Student: Which surface of the target does this nanobody cover? The target is the toxin YoeB from the Parcubacteria group, or possibly one domain of it.

Target sequence: MYTLSPTRRYVDAAKKFNEKTKEKLKAQHELLAENPFHPSLRTKPLKGKLRGIFSFRIGRDRRGLFAINTQDKIIELLRLDWRSRIYQ

Starting nanobody: QVQLVESGGGLVQAGGSLRLSCAASGSSSSSLMWGWYRQAPGKQRDFLAVITSNGITYYADSVKGRFTISRDNAKNTAYLQMNSLKVEDTAVYYCAARDADDPEADYWGQGTQVTVSS

Modelled complex:
């Protein structure tokens, strides 16, 4: 299993979610720790200055960004935001 | 739009091997991240393997050492080499592609049946 290592920015964004979205985020964190490419995550690669970073889905309208350290089995949780903003 | 077509499925005895192919058409494949998944009847679709556009691979623990994902950008194709097949590998196998140039697009193939008999 992977260890999830959130940034301060990630934690601060997660605190602003309502309870329904926090429950969805908890479910997605469990999948990430098990397998960052689980189909329910809809993991996608990013490009440009975010090259080497991946996104995952929380509900319809939220996304999280993460990086994978396969050697140490660590997922670095970087950002959470609306899907319309997260790739900018 | 990208269209994905899987091939290479079939019936094989336990301990045997198969090679699956997934051909992409419609647009450039050089930015694609390819994935292989499978779904047995009554079960959720499971992750098997991913290969990034720059060739970095990730595997599910259940298939690591038995399955190998690869890509051929000249042919717009990804492959899944499956060795030491077991009856529990019986499933419909799906190719997926994710495009860094279109991060909201999900591309899936129609699936190819793999049946492993004892």
């Amino acid at each position: 299993m992977y260890t999830l290592s959130p940034t301060r920015r990630y934690v601060d964004a997660a605190k602003k979610f309502n309870e329904k979205t926090k429950e969805k985020l908890k479910a997605q964190h469990e999948l990430l720790a098990e397998n960052p490419f689980h189909p329910s995550l809809r993991t996608k690669p990013l490009k440009g200055k975010l090259r080497g970073i991946f996104s995952f889905r929380i509900g319809r309208d939220r996304r999280g960004l993460f990086a994978i350290n396969t050697q140490d089995k660590i997922i670095e949780l970087l950002r959470l935001d609306w899907r319309s903003r997260i790739y900018q | 739009q990208v269209q994905l077509v899987e091939s290479g499925g079939g019936l094989v005895q336990a301990g045997g091997s198969l090679r699956l192919s997934c051909a992409a058409s419609g647009s450039s494949s050089s930015s694609l991240m390819w994935g292989w998944y499978r779904q047995a009847p009554g079960k959720q679709r499971d992750f098997l393997a991913v290969i990034t556009s720059n060739g970095i691979t990730y595997y599910a623990d259940s298939v690591k050492g038995r399955f190998t994902i690869s890509r051929d950008n000249a042919k717009n194709t990804a492959y899944l080499q499956m060795n030491s097949l077991k009856v529990e590998d019986t499933a419909v196998y799906y190719c997926a592609a994710r495009d860094a140039d279109d991060p909201e697009a999900d591309y899936w193939g129609q699936g190819t049946q793999v049946t492993v008999s004892s």

Tutor: It covers a mostly loop-built surface, with a hydrophobic patch around the target's Phe37, Pro45 and Phe54 and a basic stretch including Arg42, Lys44, Lys47 and Arg63. Numbering is sequential along each chain, rather than following an antibody scheme. None of these binders has been made or assayed, so structures and binding effects alike are predictions. Each round compares a mutation with the baseline, the best design so far.

Student: What does the binder's Tyr58→Lys, in CDR2, do?

Tutor: Predicted affinity falls sharply. Tyr58 rests against the target's Phe37, Phe54 and Ile68, whereas the lysine variant has no reliable docked position. A flexible, charged chain is probably a poor substitute for a broad ring among hydrophobic groups.

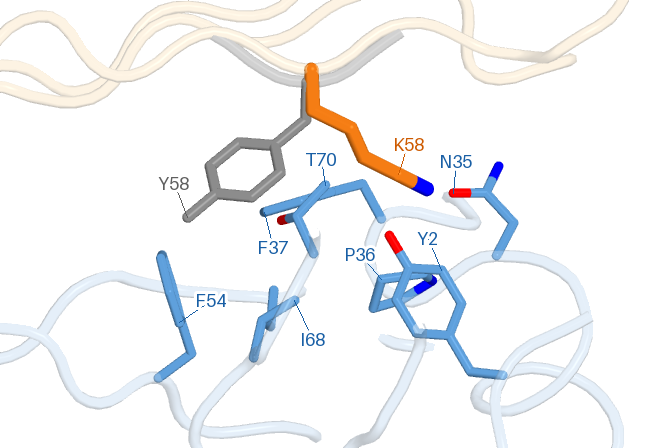
Tyr58→Lys, overlaid on the earlier pose near target Phe37, Phe54 and Ile68, with the old side chain gray, the new one orange and target residues blue. Throughout, dashed lines are the polar contacts of just the one model drawn; the discussion ignores those that don't recur across predictions.

Student: And Ala105→Ser, in CDR3?

Tutor: That variant is predicted to bind far worse. Ala105 hydrogen-bonds through its backbone to the target's Lys44, and with serine the complex becomes uncertain. Serine has the same backbone atoms, so that contact alone doesn't explain the loss.

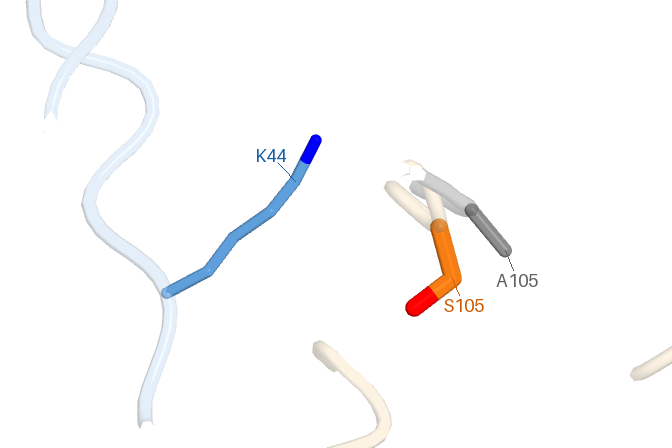
Ala105→Ser beside target Lys44.

Student: What about Asp101→Asn in the same loop?

Tutor: Computed binding goes up, and this becomes the baseline. Aspartate forms a salt bridge with the target's Lys47, while the similarly sized but neutral asparagine makes a hydrogen bond to it. The contacts don't show why that helps, though an amide may cost less to pull out of water than a carboxylate.

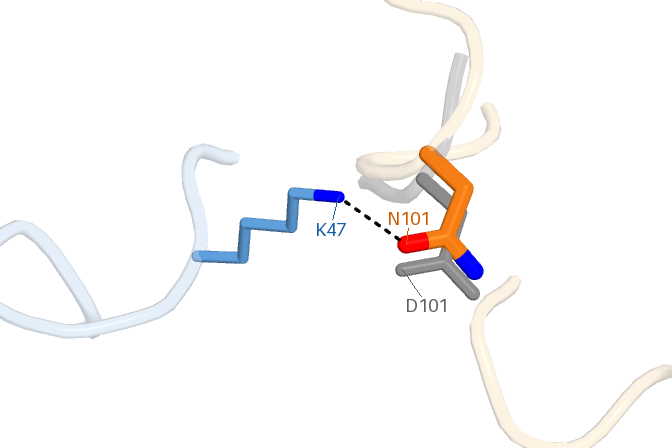
Asp101→Asn beside target Lys47.

Student: With Asn101 in place, how does Ala105→Thr fare?

Tutor: It underperforms badly in silico. In this baseline Ala105 only grazes the target's Lys44, yet threonine leaves the binder without a dependable placement. Like serine, it adds bulk and a hydroxyl, which might disturb the shape of CDR3.

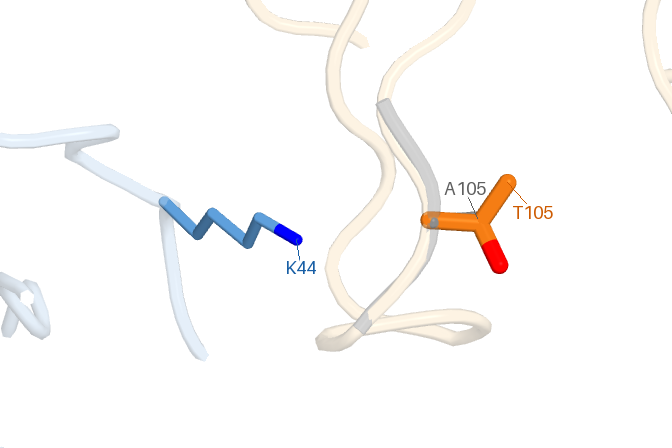
Ala105→Thr near target Lys44.

Student: Next is Arg98→Met, near the start of CDR3.

Tutor: The design is predicted to bind more tightly, so Met98 joins Asn101 in the baseline. Arg98 lies against the target's Lys44, putting like charges close together. Methionine keeps that contact and also reaches Pro45, plausibly preserving the packing while removing repulsion. Elsewhere, the binder's Glu104 gains a backbone hydrogen bond with target Arg57, and its Pro103 loses one with Lys44.

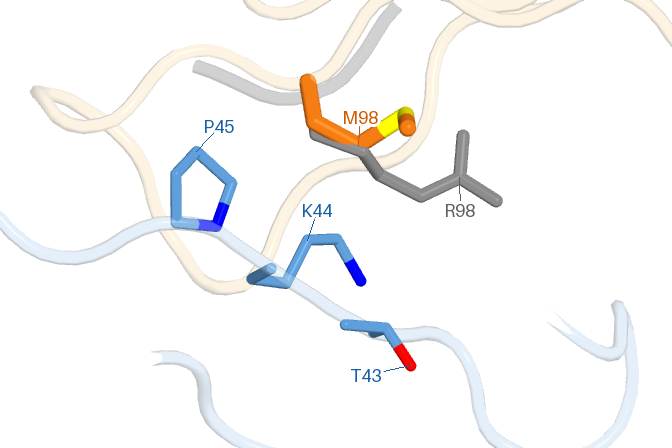
Arg98→Met with target Thr43, Lys44 and Pro45.

Student: How does Glu104→Asp, also in CDR3, compare?

Tutor: Predicted affinity drops steeply. Glu104 makes salt bridges with the target's Arg57 and Arg63, a backbone hydrogen bond with Arg57, and a hydrogen bond to Tyr87. Aspartate retains only the Arg63 bridge, and the binder's Met98 comes off Pro45. The charge is unchanged, so the shorter reach is the likely problem.

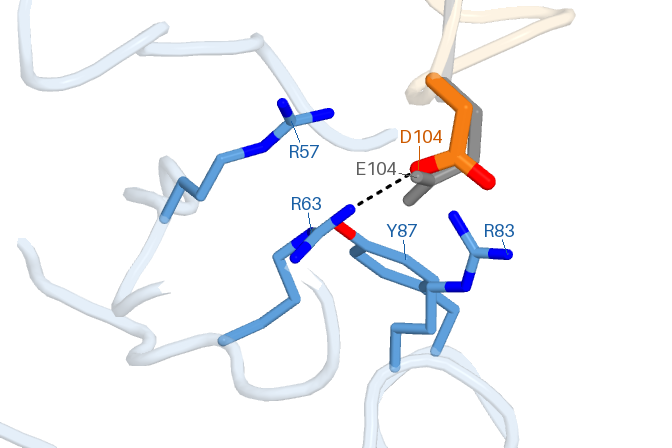
Glu104→Asp among target Arg57, Arg63, Arg83 and Tyr87.

Student: And Asp106→Gln, toward the end of that loop?

Tutor: It is predicted to bind much more weakly. Asp106 pairs with the target's Arg42 and Lys44, and no trustworthy complex emerges with glutamine. A neutral amide cannot form those salt bridges, which suggests that charge matters here, although glutamine is also longer.

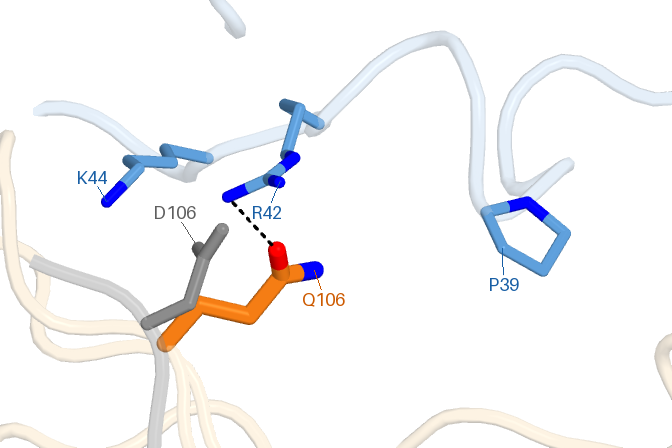
Asp106→Gln near target Pro39, Arg42 and Lys44.

Student: What happens with Glu104→Trp?

Tutor: Computed binding goes down a long way, and the binder's position becomes unclear. Tryptophan puts a bulky, neutral ring where glutamate engages the target's Arg57, Arg63 and Tyr87. Aromatic rings can stack against arginine, but that apparently cannot replace a well-placed carboxylate here.

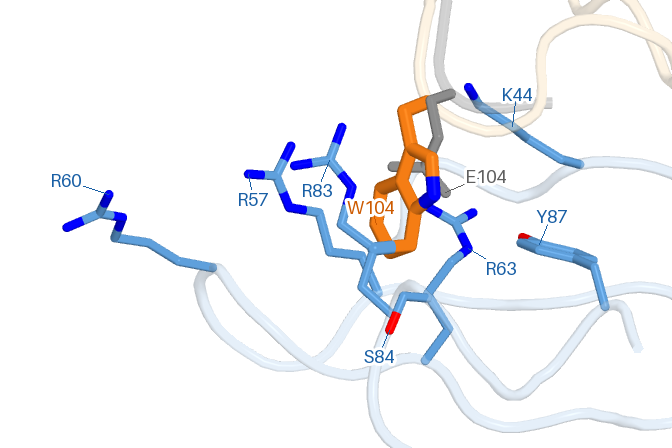
Glu104→Trp with target residues including Arg57, Arg63, Arg83 and Tyr87.

Student: In CDR2, what comes of Val50→Phe?

Tutor: This one is predicted to bind far worse. Val50 sits against the target's Phe37, and the phenylalanine variant cannot be placed with confidence. The binder's Met33, Phe47 and Tyr58 already surround Phe37, so there may be no room for another ring.

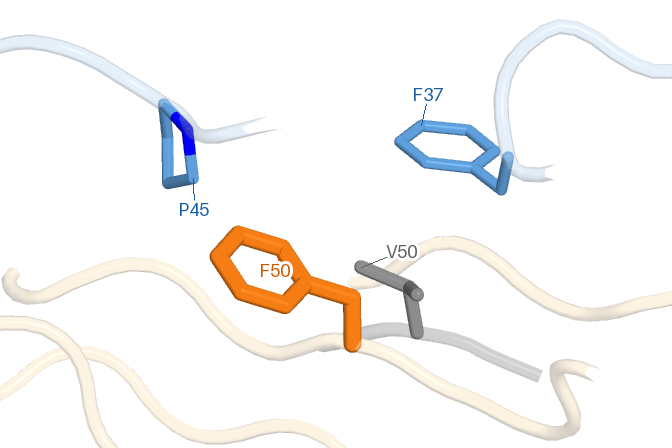
Val50→Phe near target Phe37 and Pro45.

Student: What about Asp106→Arg?

Tutor: It underperforms by a wide margin in silico. The salt bridges to the target's Arg42 and Lys44 give way to a hydrogen bond with the backbone of Thr43. The binder's Tyr58 gains contact with Phe54, but Met98 leaves Lys44, and Glu104 loses its hydrogen bonds with Arg57 and Tyr87. Taken with the glutamine result, this points to a need for negative charge.

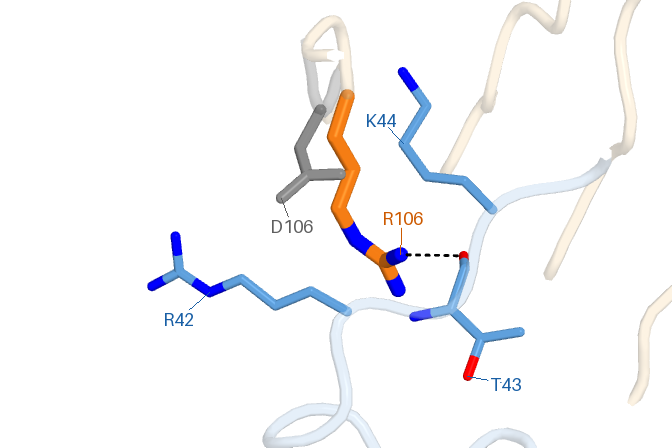
Asp106→Arg with target Arg42, Thr43 and Lys44.

Student: And Pro103→Leu, in the middle of CDR3?

Tutor: Predicted affinity rises, and Leu103 is carried forward with Met98 and Asn101. Proline touches only the target's Tyr87, while leucine also reaches Lys44 and Leu46, probably burying more nonpolar surface. The binder's Tyr58 picks up Phe54 and its Ala100 picks up Lys47, although Met98 loses Pro45 and Glu104 loses its hydrogen bond to Tyr87.

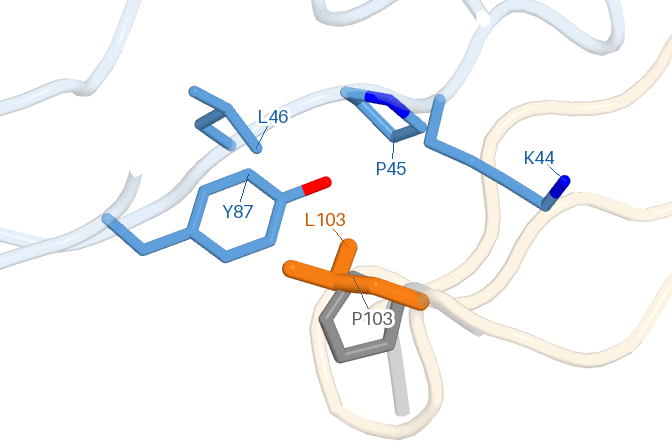
Pro103→Leu with target Lys44, Pro45, Leu46 and Tyr87.

Student: Over in CDR1, what does Ser31→Asp do?

Tutor: The variant is predicted to bind worse. Ser31 has no consistent contact with the target, and aspartate merely brushes its Lys47, forming no salt bridge. The binder's Met98 regains Pro45, so the contacts don't account for the decline. An acid near this basic surface isn't automatically useful.

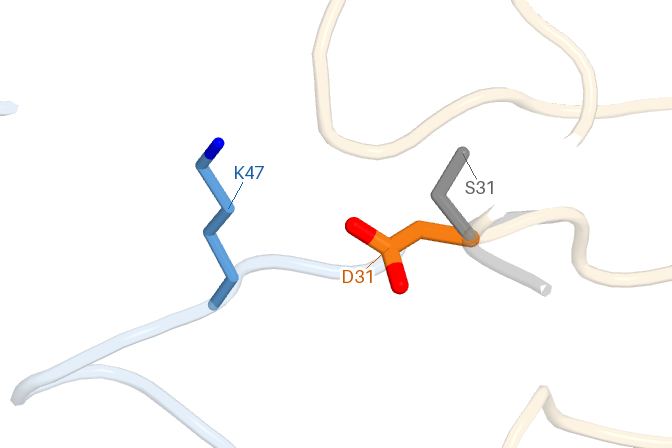
Ser31→Asp near target Lys47.

Student: How about Asn101→Tyr?

Tutor: Computed binding goes down markedly. Asn101 hydrogen-bonds to the target's Lys47, whereas tyrosine yields no convincing docked arrangement. Aspartate and asparagine both engage that lysine, so the position seems to suit a short polar group better than a large ring.

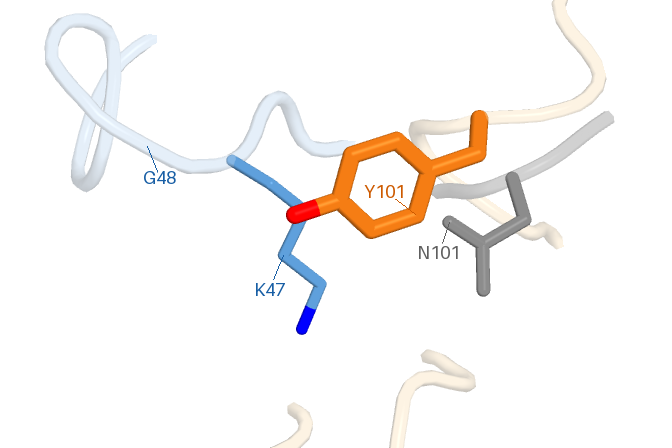
Asn101→Tyr near target Lys47 and Gly48.

Student: What is the result of Tyr58→Val?

Tutor: It is predicted to bind far more weakly, with no well-defined complex. Valine is hydrophobic, but probably too short to span the target's Phe37, Phe54 and Ile68 as tyrosine does. Together with lysine, it suggests that the broad aromatic face is what counts.

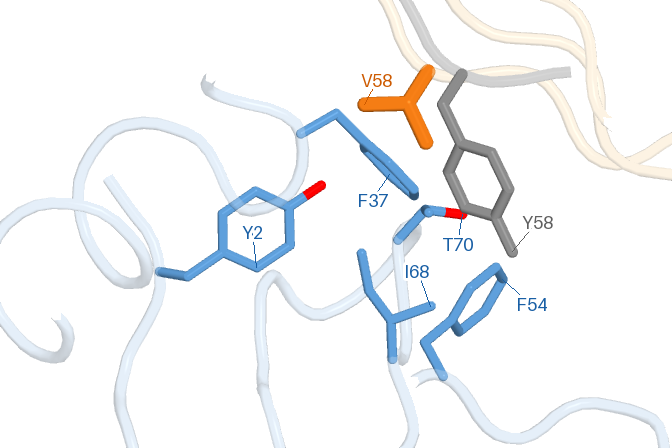
Tyr58→Val near target Phe37, Phe54 and Ile68.

Student: And Ala105→Asn?

Tutor: Predicted affinity falls heavily. Alanine and asparagine each make only glancing contact with the target's Lys44, so the contacts offer no explanation. Serine, threonine and asparagine are all larger and more polar than alanine, and either property could unsettle the loop.

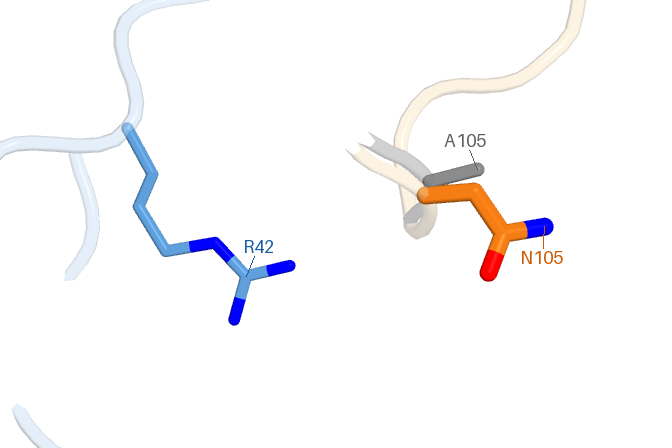
Ala105→Asn near target Arg42.

Student: What does Glu104→Arg give?

Tutor: It strongly underperforms in silico. In this baseline Glu104 forms salt bridges with the target's Arg57, Arg63 and Arg83, and with arginine the binding arrangement is unresolved. Adding positive charge to that cluster presumably turns attraction into repulsion. The aspartate, tryptophan and arginine results all fit a need for both negative charge and reach.

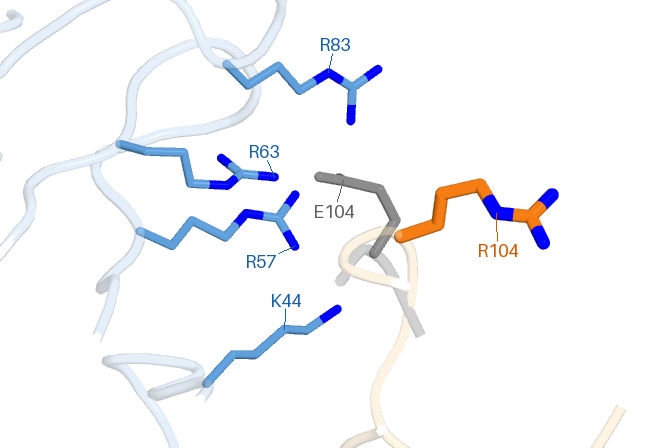
Glu104→Arg with target Lys44, Arg57, Arg63 and Arg83.

Student: Which design comes out best overall?

Tutor: The one carrying Arg98→Met, Asp101→Asn and Pro103→Leu, all in CDR3. It is predicted to bind far better than the starting nanobody, and its interface is modelled with confidence.

Final sequence: QVQLVESGGGLVQAGGSLRLSCAASGSSSSSLMWGWYRQAPGKQRDFLAVITSNGITYYADSVKGRFTISRDNAKNTAYLQMNSLKVEDTAVYYCAAMDANDLEADYWGQGTQVTVSS

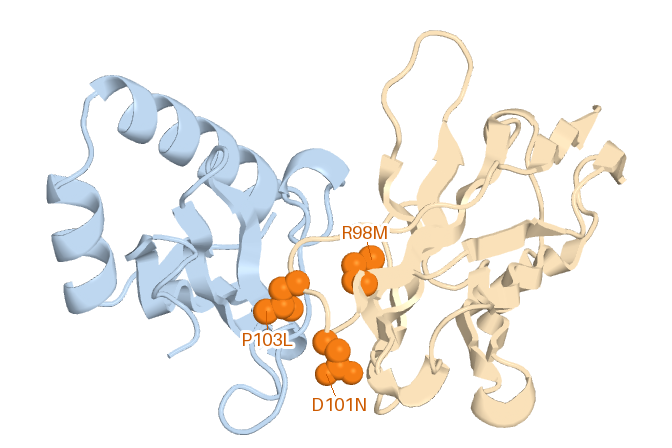
The final complex, with the target pale blue, the binder pale orange and the side chains at Arg98→Met, Asp101→Asn and Pro103→Leu as orange spheres.

Student: So what does this target want from a binder?

Tutor: The predictions favor close packing around the target's Phe37, with an aromatic side chain at binder position 58 and a compact hydrophobic one at 50. The binder's Met33, Tyr37 and Phe47 also contact Phe37, while Thr52 meets Phe54, Trp108 meets Pro39 and Asp61 pairs with Lys73, though no mutation probes those positions.

On the basic surface, they favor precisely placed acids: glutamate at binder position 104 for the target's Arg57, Arg63 and Arg83, and aspartate at 106 for Arg42 and Lys44. Nearby, neutral side chains do better, with methionine at 98 against Lys44, asparagine at 101 for Lys47, and leucine at 103 against Lys44, Leu46 and Tyr87.

They disfavor positive charge at binder positions 98, 104 and 106, a shortened acid at 104, large rings at 50, 101 and 104, loss of the ring at 58, an added acid at 31, and larger polar replacements for Ala105.